The target is a peptidyl-prolyl cis-trans isomerase.

Target sequence: MTVVTTESGLKYEDLTEGSGAEARAGQTVSVHYTGWLTDGQKFDSSKDRNDPFAFVLGGGMVIKGWDEGVQGMKVGGVRRLTIPPQLGYGARGAGGVIPPNATLVFEVELLDV

Starting binder: MMEKVAIIELEILGKPIVLEIFKEGDQYLLFHKSKGEYSLLNVFENADEVRDFIKFYKELNPDFKLEASEEIKKILQ

The two are predicted to dock like this:
């Protein structure tokens, strides 16, 4: 178990190491994910909808912590991301769901590249 | 409080995706609308970030469709 802290302040830990293709910026990826606040409150999950989410990595569809943190994952892997507010929803938070200055925890499973 | 300023339809990996952008103060919130539910994907701090996002996905996706407020239309010009 090794937690990496990057220069941006992002923390990540590979819970399961994937064996397939590696996700790189510019590629379209498909994931399942669950997100929590640091108090354990789940605020979103693609698994609850049974609906994998696809996006272009590095393209700005997702928060900065995801665009950085999903890079380097391999298909089949599960990575936990701990995302400080500046890489997430910032000082303002979002619409009463994400409080101001929230640190976010995600578990992201890379399904396809 | 939040004003919807754009609806985006595109296709990623053959899957139709509906995105909506709402303006709240001087920030823009990007939502994915799926099965009647909204998931917050990102927050843009200014109009330049919105423009860059839209232009990026428009160039990559031939099925990209945009319905935009006058504010968003000006940003894209």
């Amino acid at each position: 178990m090794t937690v990496v802290t990057t220069e941006s302040g992002l923390k990540y830990e590979d819970l399961t190491e994937g064996s397939g293709a590696e996700a790189r910026a510019g590629q379209t990826v498909s994931v399942h994910y669950t997100g929590w606040l640091t108090d354990g409150q789940k605020f979103d999950s693609s698994k609850d909808r049974n609906d994998p989410f696809a996006f272009v990595l590095g393209g700005g569809m997702v928060i900065k912590g995801w665009d950085e943190g999903v890079q380097g994952m391999k298909v089949g892997g599960v990575r936990r991301l701990t995302i400080p507010p500046q890489l997430g929803y910032g000082a303002r938070g979002a619409g009463g769901v994400i409080p101001p200055n929230a640190t976010l925890v995600f578990e992201v499973e890379l399904l396809d590249v | 409080m939040m004003e919807k300023v754009a609806i985006i339809e595109l296709e990623i990996l053959g899957k139709p995706i509906v995105l909506e952008i709402f303006k709240e103060g001087d920030q823009y919130l990007l939502f994915h609308k799926s099965k009647g539910e909204y998931s917050l994907l990102n927050v843009f701090e200014n109009a330049d970030e919105v423009r860059d996002f839209i232009k990026f996905y428009k160039e990559l996706n031939p099925d990209f469709k945009l319905e935009a407020s006058e504010e968003i239309k000006k940003i894209l010009q």

All structures and binding changes here are computed predictions, with no measurement to confirm them.

## Lys4Leu

Lys4, on the binder's first strand, makes no lasting contact with the target. As a result of Lys4Leu, predicted affinity is neither gained nor lost. Leucine is also out of reach, which probably explains why. The starting design remains the baseline, which changes only when a variant beats it.

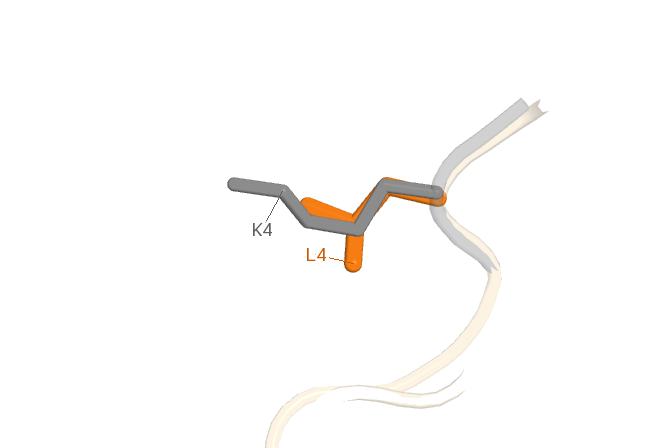
Lys4Leu, with the old side chain gray and the new one orange; target residues, blue elsewhere, are too distant to appear. These views use one predicted model apiece and draw its polar contacts as dashes; only those that persist from model to model count as bonds in the text.

## Gln27Tyr/Leu29Asn

On strand 3, Gln27 rests against the target's Arg92, while Leu29 has no steady partner. Bearing Gln27Tyr/Leu29Asn, the binder is predicted to bind with unchanged strength. Tyrosine takes over the same packing and asparagine stays clear of the target, so neither is kept.

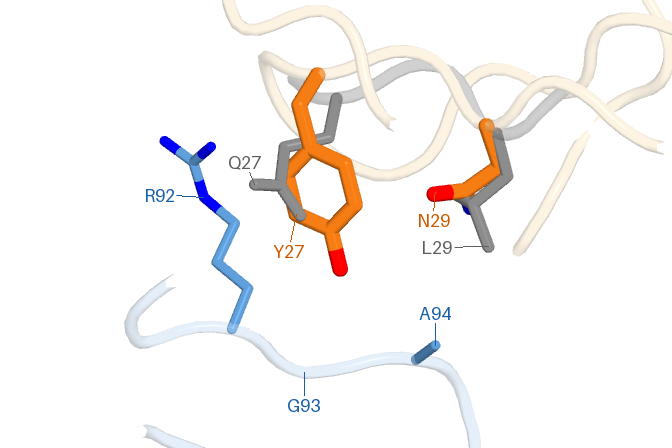
Gln27Tyr/Leu29Asn beside target Arg92, Gly93 and Ala94.

## Tyr57Leu

Tyr57, in the binder's first helix, hydrogen-bonds to the backbone of target Val56 and lies against Val56, Gly59 and Met61. For Tyr57Leu, modelled affinity is maintained, and the baseline stands. Leucine gives up those contacts, but new packing by binder Ile12 and Leu13 along target Thr28 to Ser30 may compensate.

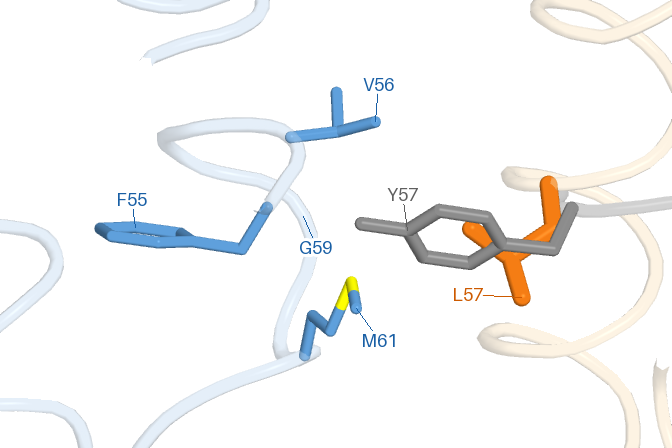
Tyr57Leu with target Val56, Gly59 and Met61.

## Leu30Tyr/Leu40Glu

Leu30, on strand 3, touches target Met61. Leu40, on strand 4, sits against target Tyr89 and Ala94, with a backbone hydrogen bond to Tyr89. The prediction for Leu30Tyr/Leu40Glu is that binding is sharply down.

Those contacts survive, and Glu40 even adds a salt bridge to target Arg92, though binder Tyr57 loses its hydrogen bond. Partly burying a charge or squeezing in a ring could be costly, but the two effects cannot be separated. Both mutations are dropped.

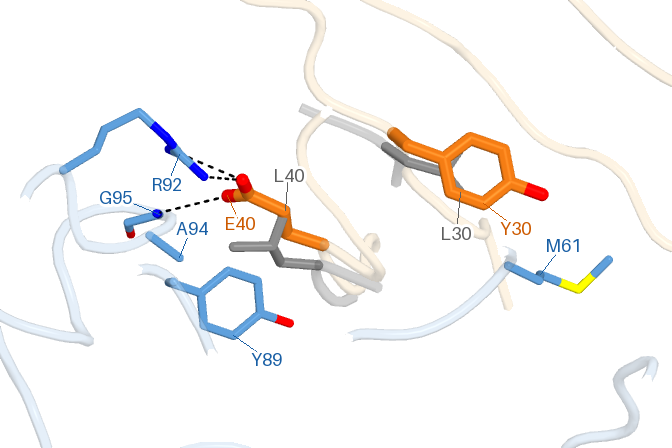
Leu30Tyr/Leu40Glu with target Met61, Tyr89, Arg92 and Ala94.

## Phe56His/Tyr57Trp

These helix neighbours cover target Val56 and Gly59, with Tyr57 also reaching Met61. With Phe56His/Tyr57Trp introduced, computed affinity holds steady. Histidine only grazes Gly59, while tryptophan retains the packing and hydrogen-bonds to the Gly59 backbone. Gains and losses may cancel, and the baseline stays.

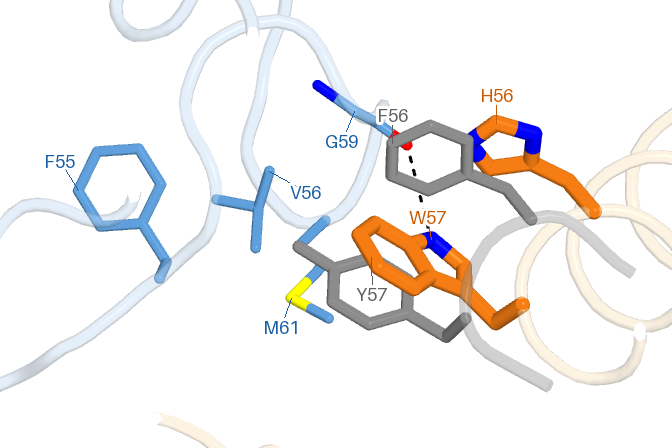
Phe56His/Tyr57Trp against target Val56, Gly59 and Met61.

## Phe56Leu

Here only Phe56, which lies over target Val56 and Gly59, changes. Phe56Leu brings neither gain nor loss in predicted affinity and is not kept. Leucine still meets Gly59, suggesting that the aromatic ring is dispensable.

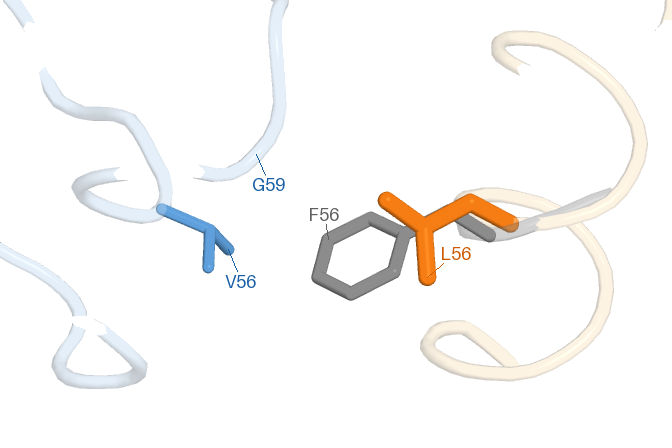
Phe56Leu near target Val56 and Gly59.

## Leu30Ile/His32Arg

On strand 3, Leu30 touches target Met61 and His32 leans on target Phe53. Bearing Leu30Ile/His32Arg, the binder is predicted to bind more strongly, and this becomes the baseline.

Arg32 keeps the Phe53 contact and forms a salt bridge with target Asp51, despite the like charge of target Arg49 nearby. Ile30 loses touch with Met61. Arginine's pairing of a long stem with a charged tip plausibly helps, though neither mutation is tested alone.

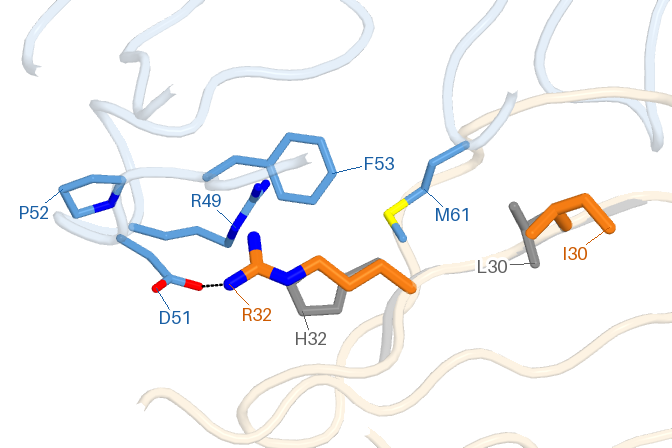
Leu30Ile/His32Arg with target Arg49, Asp51, Phe53 and Met61.

## Gln27Glu/Leu41Val

Gln27 touches target Arg92. Leu41, on strand 4, nestles against target Phe53 and Met61, while its backbone bonds to Ile63 and Tyr89. For Gln27Glu/Leu41Val, predicted affinity is much worse, and the pair is discarded.

Glu27 gains a salt bridge to Arg92, but Val41 loses the Met61 packing and the Tyr89 bond. The shorter hydrophobic side chain is the likelier cause, although glutamate may contribute.

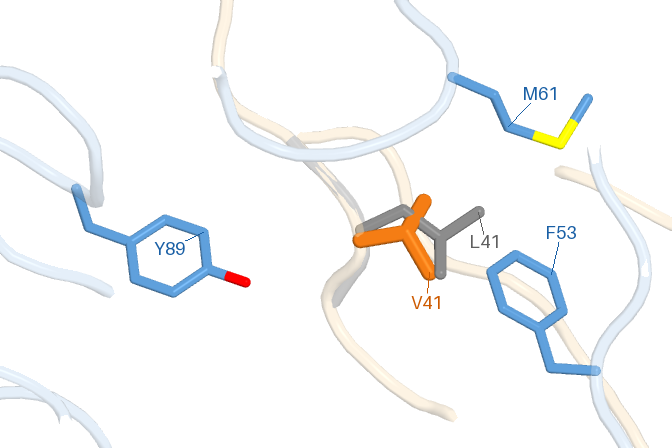
Leu41Val with target Phe53, Met61 and Tyr89.

## Leu29Ala/Val43Met

In this baseline Leu29 reaches target Ala94, and Val43, on strand 4, meets target Tyr89. The computed call for Leu29Ala/Val43Met is that binding is flat. Alanine lets go of Ala94 while methionine spans both Tyr89 and Ala94, perhaps an even trade. Neither carries forward.

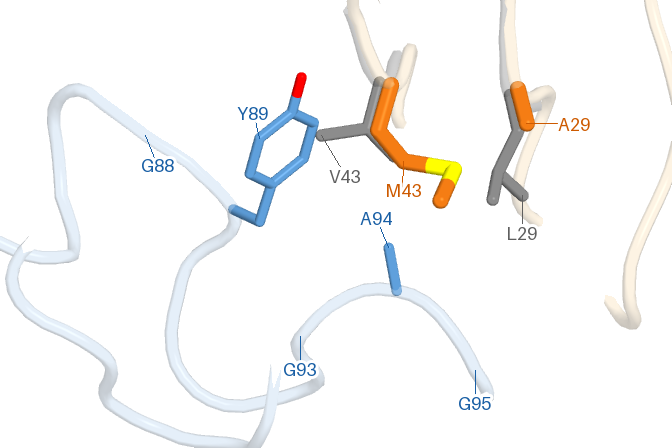
Leu29Ala/Val43Met around target Tyr89 and Ala94.

## Leu13Lys

Leu13 sits in a binder loop against target Thr28. With Leu13Lys introduced, predicted affinity rises, giving a new baseline.

Lysine keeps that contact, extends to target Val29 and Val113, and forms a salt bridge with Asp112. Its carbon chain can pack as leucine does while its amine finds an opposite charge. That seems to outweigh the loss of binder Lys15's salt bridge to target Asp51.

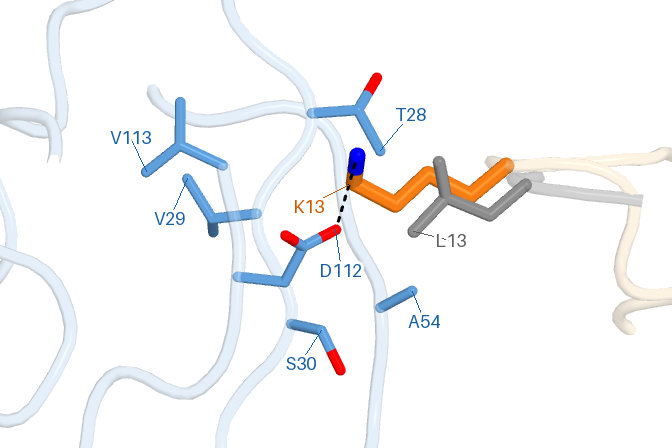
Leu13Lys with target Thr28, Val29, Asp112 and Val113.

## Leu40Ser/Asn42Glu

On strand 4, Leu40 lies against target Tyr89. Asn42 hydrogen-bonds to the backbone of target Gly60 and Val62 and tucks against Met61 to Ile63. As a result of Leu40Ser/Asn42Glu, much predicted affinity is lost, so the baseline stays.

No reliable bound arrangement emerges, leaving no new contacts to inspect. One possibility is that glutamate, lacking asparagine's hydrogen-bond donor, suits this loop poorly.

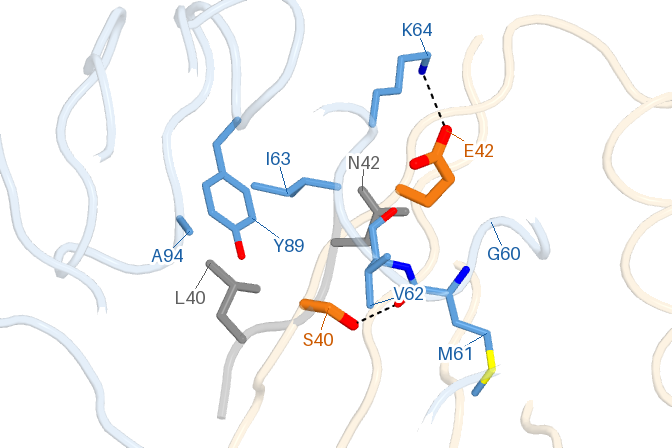
Leu40Ser/Asn42Glu with target Gly60, Val62, Ile63 and Tyr89.

## Leu19Phe/Glu45Asp

Leu19, on strand 2, now touches target Met61, and the loop residue Glu45 pairs with target Arg92. Bearing Leu19Phe/Glu45Asp, the binder is expected to bind far less strongly.

Both contacts vanish, and binder Tyr57 also loses target Gly59. Phenylalanine may fit badly, and aspartate may be too short for the salt bridge. Neither is retained.

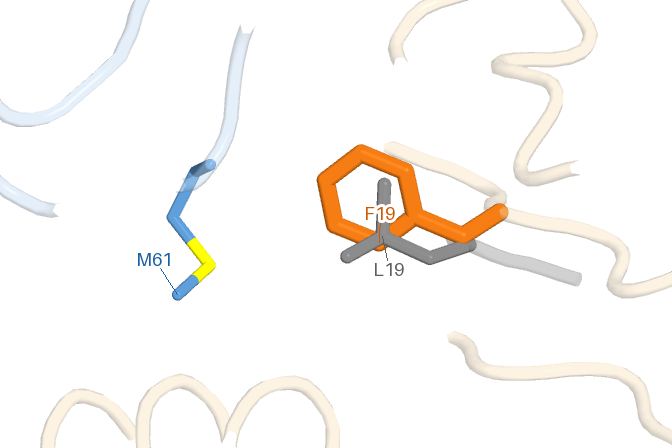
Leu19Phe beside target Met61.

## Glu24Lys/Glu37Asp

Glu24, on strand 2, hydrogen-bonds to the backbone of target Gly95, and Glu37, on strand 4, rests on target Arg49. For Glu24Lys/Glu37Asp, modelled affinity is maintained. Lysine merely brushes Gly95 and aspartate stays on Arg49, so the Gly95 bond appears to matter little. The baseline is unchanged.

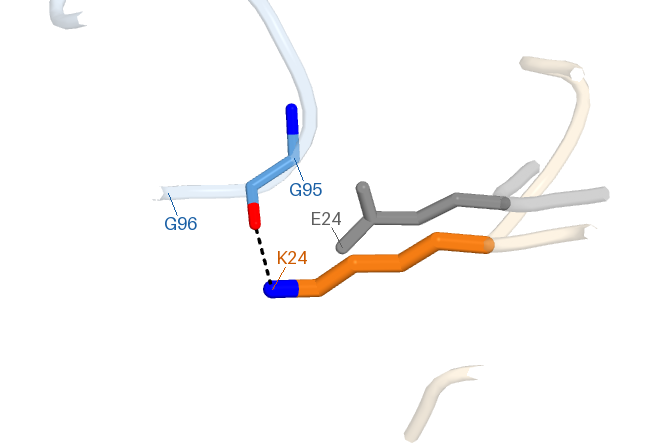
Glu24Lys near target Gly95 and Gly96.

## Ile30Leu/Leu40Ser

Ile30 has no stable contact, while Leu40 leans on target Tyr89. The prediction for Ile30Leu/Leu40Ser is that binding is up, and both mutations enter the baseline.

The restored Leu30 regains target Met61. Ser40 hydrogen-bonds to Tyr89 through both backbone and side chain, and binder Lys15 recovers its salt bridge. Either the packing or the new polar contacts could account for the gain.

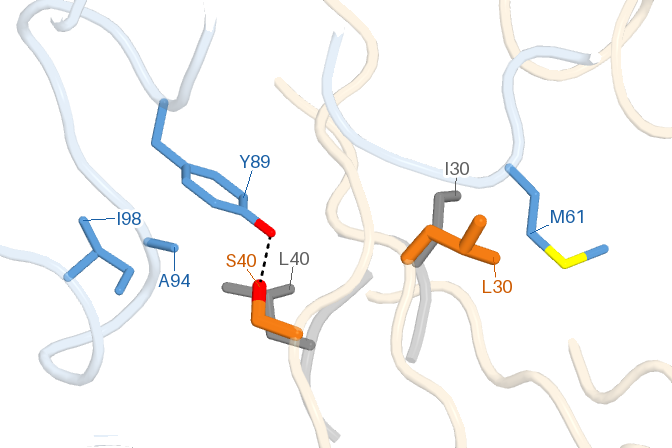
Ile30Leu/Leu40Ser with target Met61, Tyr89 and Ala94.

## Ser39Asn

Ser39, on strand 4, hydrogen-bonds to target Asp44 and Arg49. With Ser39Asn introduced, computed affinity holds steady. Asparagine keeps both partners and adds packing on Asp44, so either small polar residue seems adequate. Serine stays.

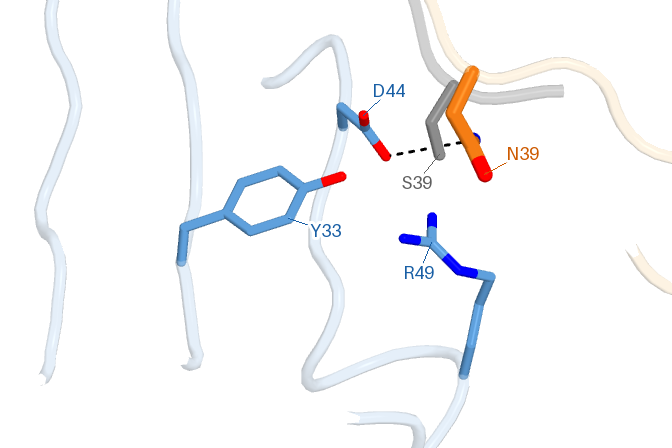
Ser39Asn with target Tyr33, Asp44 and Arg49.

## Lys35Trp/Asn42Ile

The loop residue Lys35 bonds to the backbone of target Arg49, and Asn42 to that of target Gly60 and Val62. Lys35Trp/Asn42Ile results in a large loss of predicted affinity and is set aside.

The binder shifts on the target. Tryptophan only skims target Asp51, and isoleucine preserves asparagine's packing but none of its hydrogen bonds. Both variants that replace Asn42 fare badly, pointing to those bonds, though each carries a second mutation.

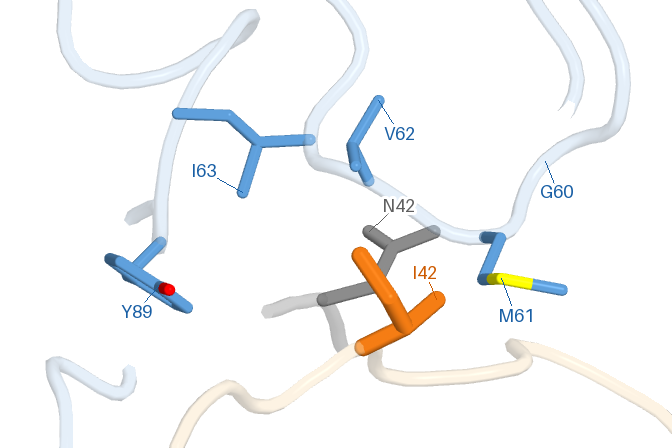
Asn42Ile with target Gly60, Met61, Val62, Ile63 and Tyr89.

## Ser40Leu

Ser40 holds target Tyr89 through its backbone and hydroxyl. Bearing Ser40Leu, the binder is predicted to bind far less strongly, so serine remains.

Leucine packs against target Tyr89 and Ala94 but cannot make the side-chain bond, and binder Glu24, Gln27 and Leu29 lose contacts with target Gly93 to Gly95. A small polar residue probably lets that loop settle against the binder. This reversal isolates the value of Ser40 and suggests that Asn42Glu drove the loss in Leu40Ser/Asn42Glu.

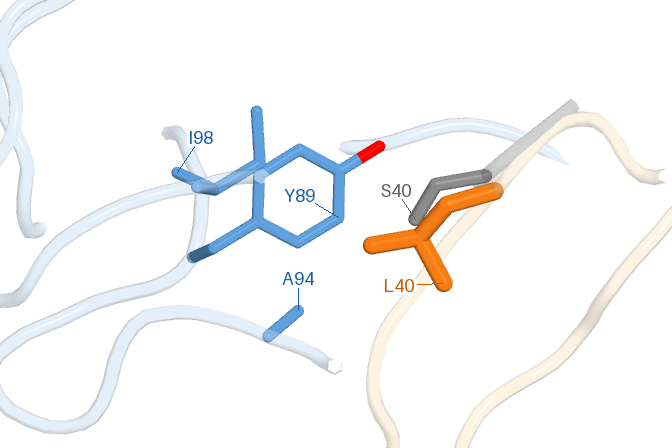
Ser40Leu with target Tyr89, Ala94 and Ile98.

## What this target wants

The best design carries Leu13Lys/His32Arg/Leu40Ser and is predicted to bind far better than the starting binder.

Final sequence: MMEKVAIIELEIKGKPIVLEIFKEGDQYLLFRKSKGEYSSLNVFENADEVRDFIKFYKELNPDFKLEASEEIKKILQ

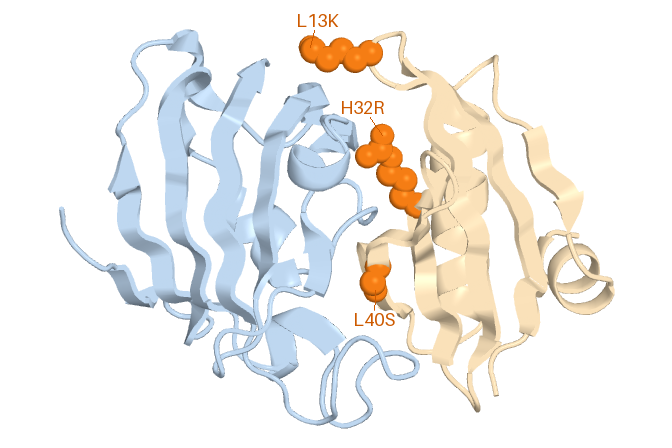
The final complex, with the target pale blue, the binder pale orange and the side chains changed by Leu13Lys/His32Arg/Leu40Ser as orange spheres.

The predictions favor an interface built around the binder's fourth strand: a small hydroxyl side chain at 40 for target Tyr89, a leucine at 41 spanning target Phe53 and Met61, and an asparagine at 42 bonding to the backbone of target Gly60 and Val62. Beyond that strand, they favor long, positive side chains, with Lys13 facing target Asp112 and Arg32 facing target Asp51. The evidence is cleanest for positions 13 and 40, since the others rest on paired mutations.

Binder positions 39, 56 and 57 tolerate the substitutions tried. The predictions argue against leucine at 40 and, less certainly, against shortening 41 or 45, replacing Asn42, or placing aromatic rings at 19 or 30 beside target Met61. They also caution against chasing salt bridges alone: both variants that add a glutamate pairing with target Arg92 are predicted to bind far more weakly.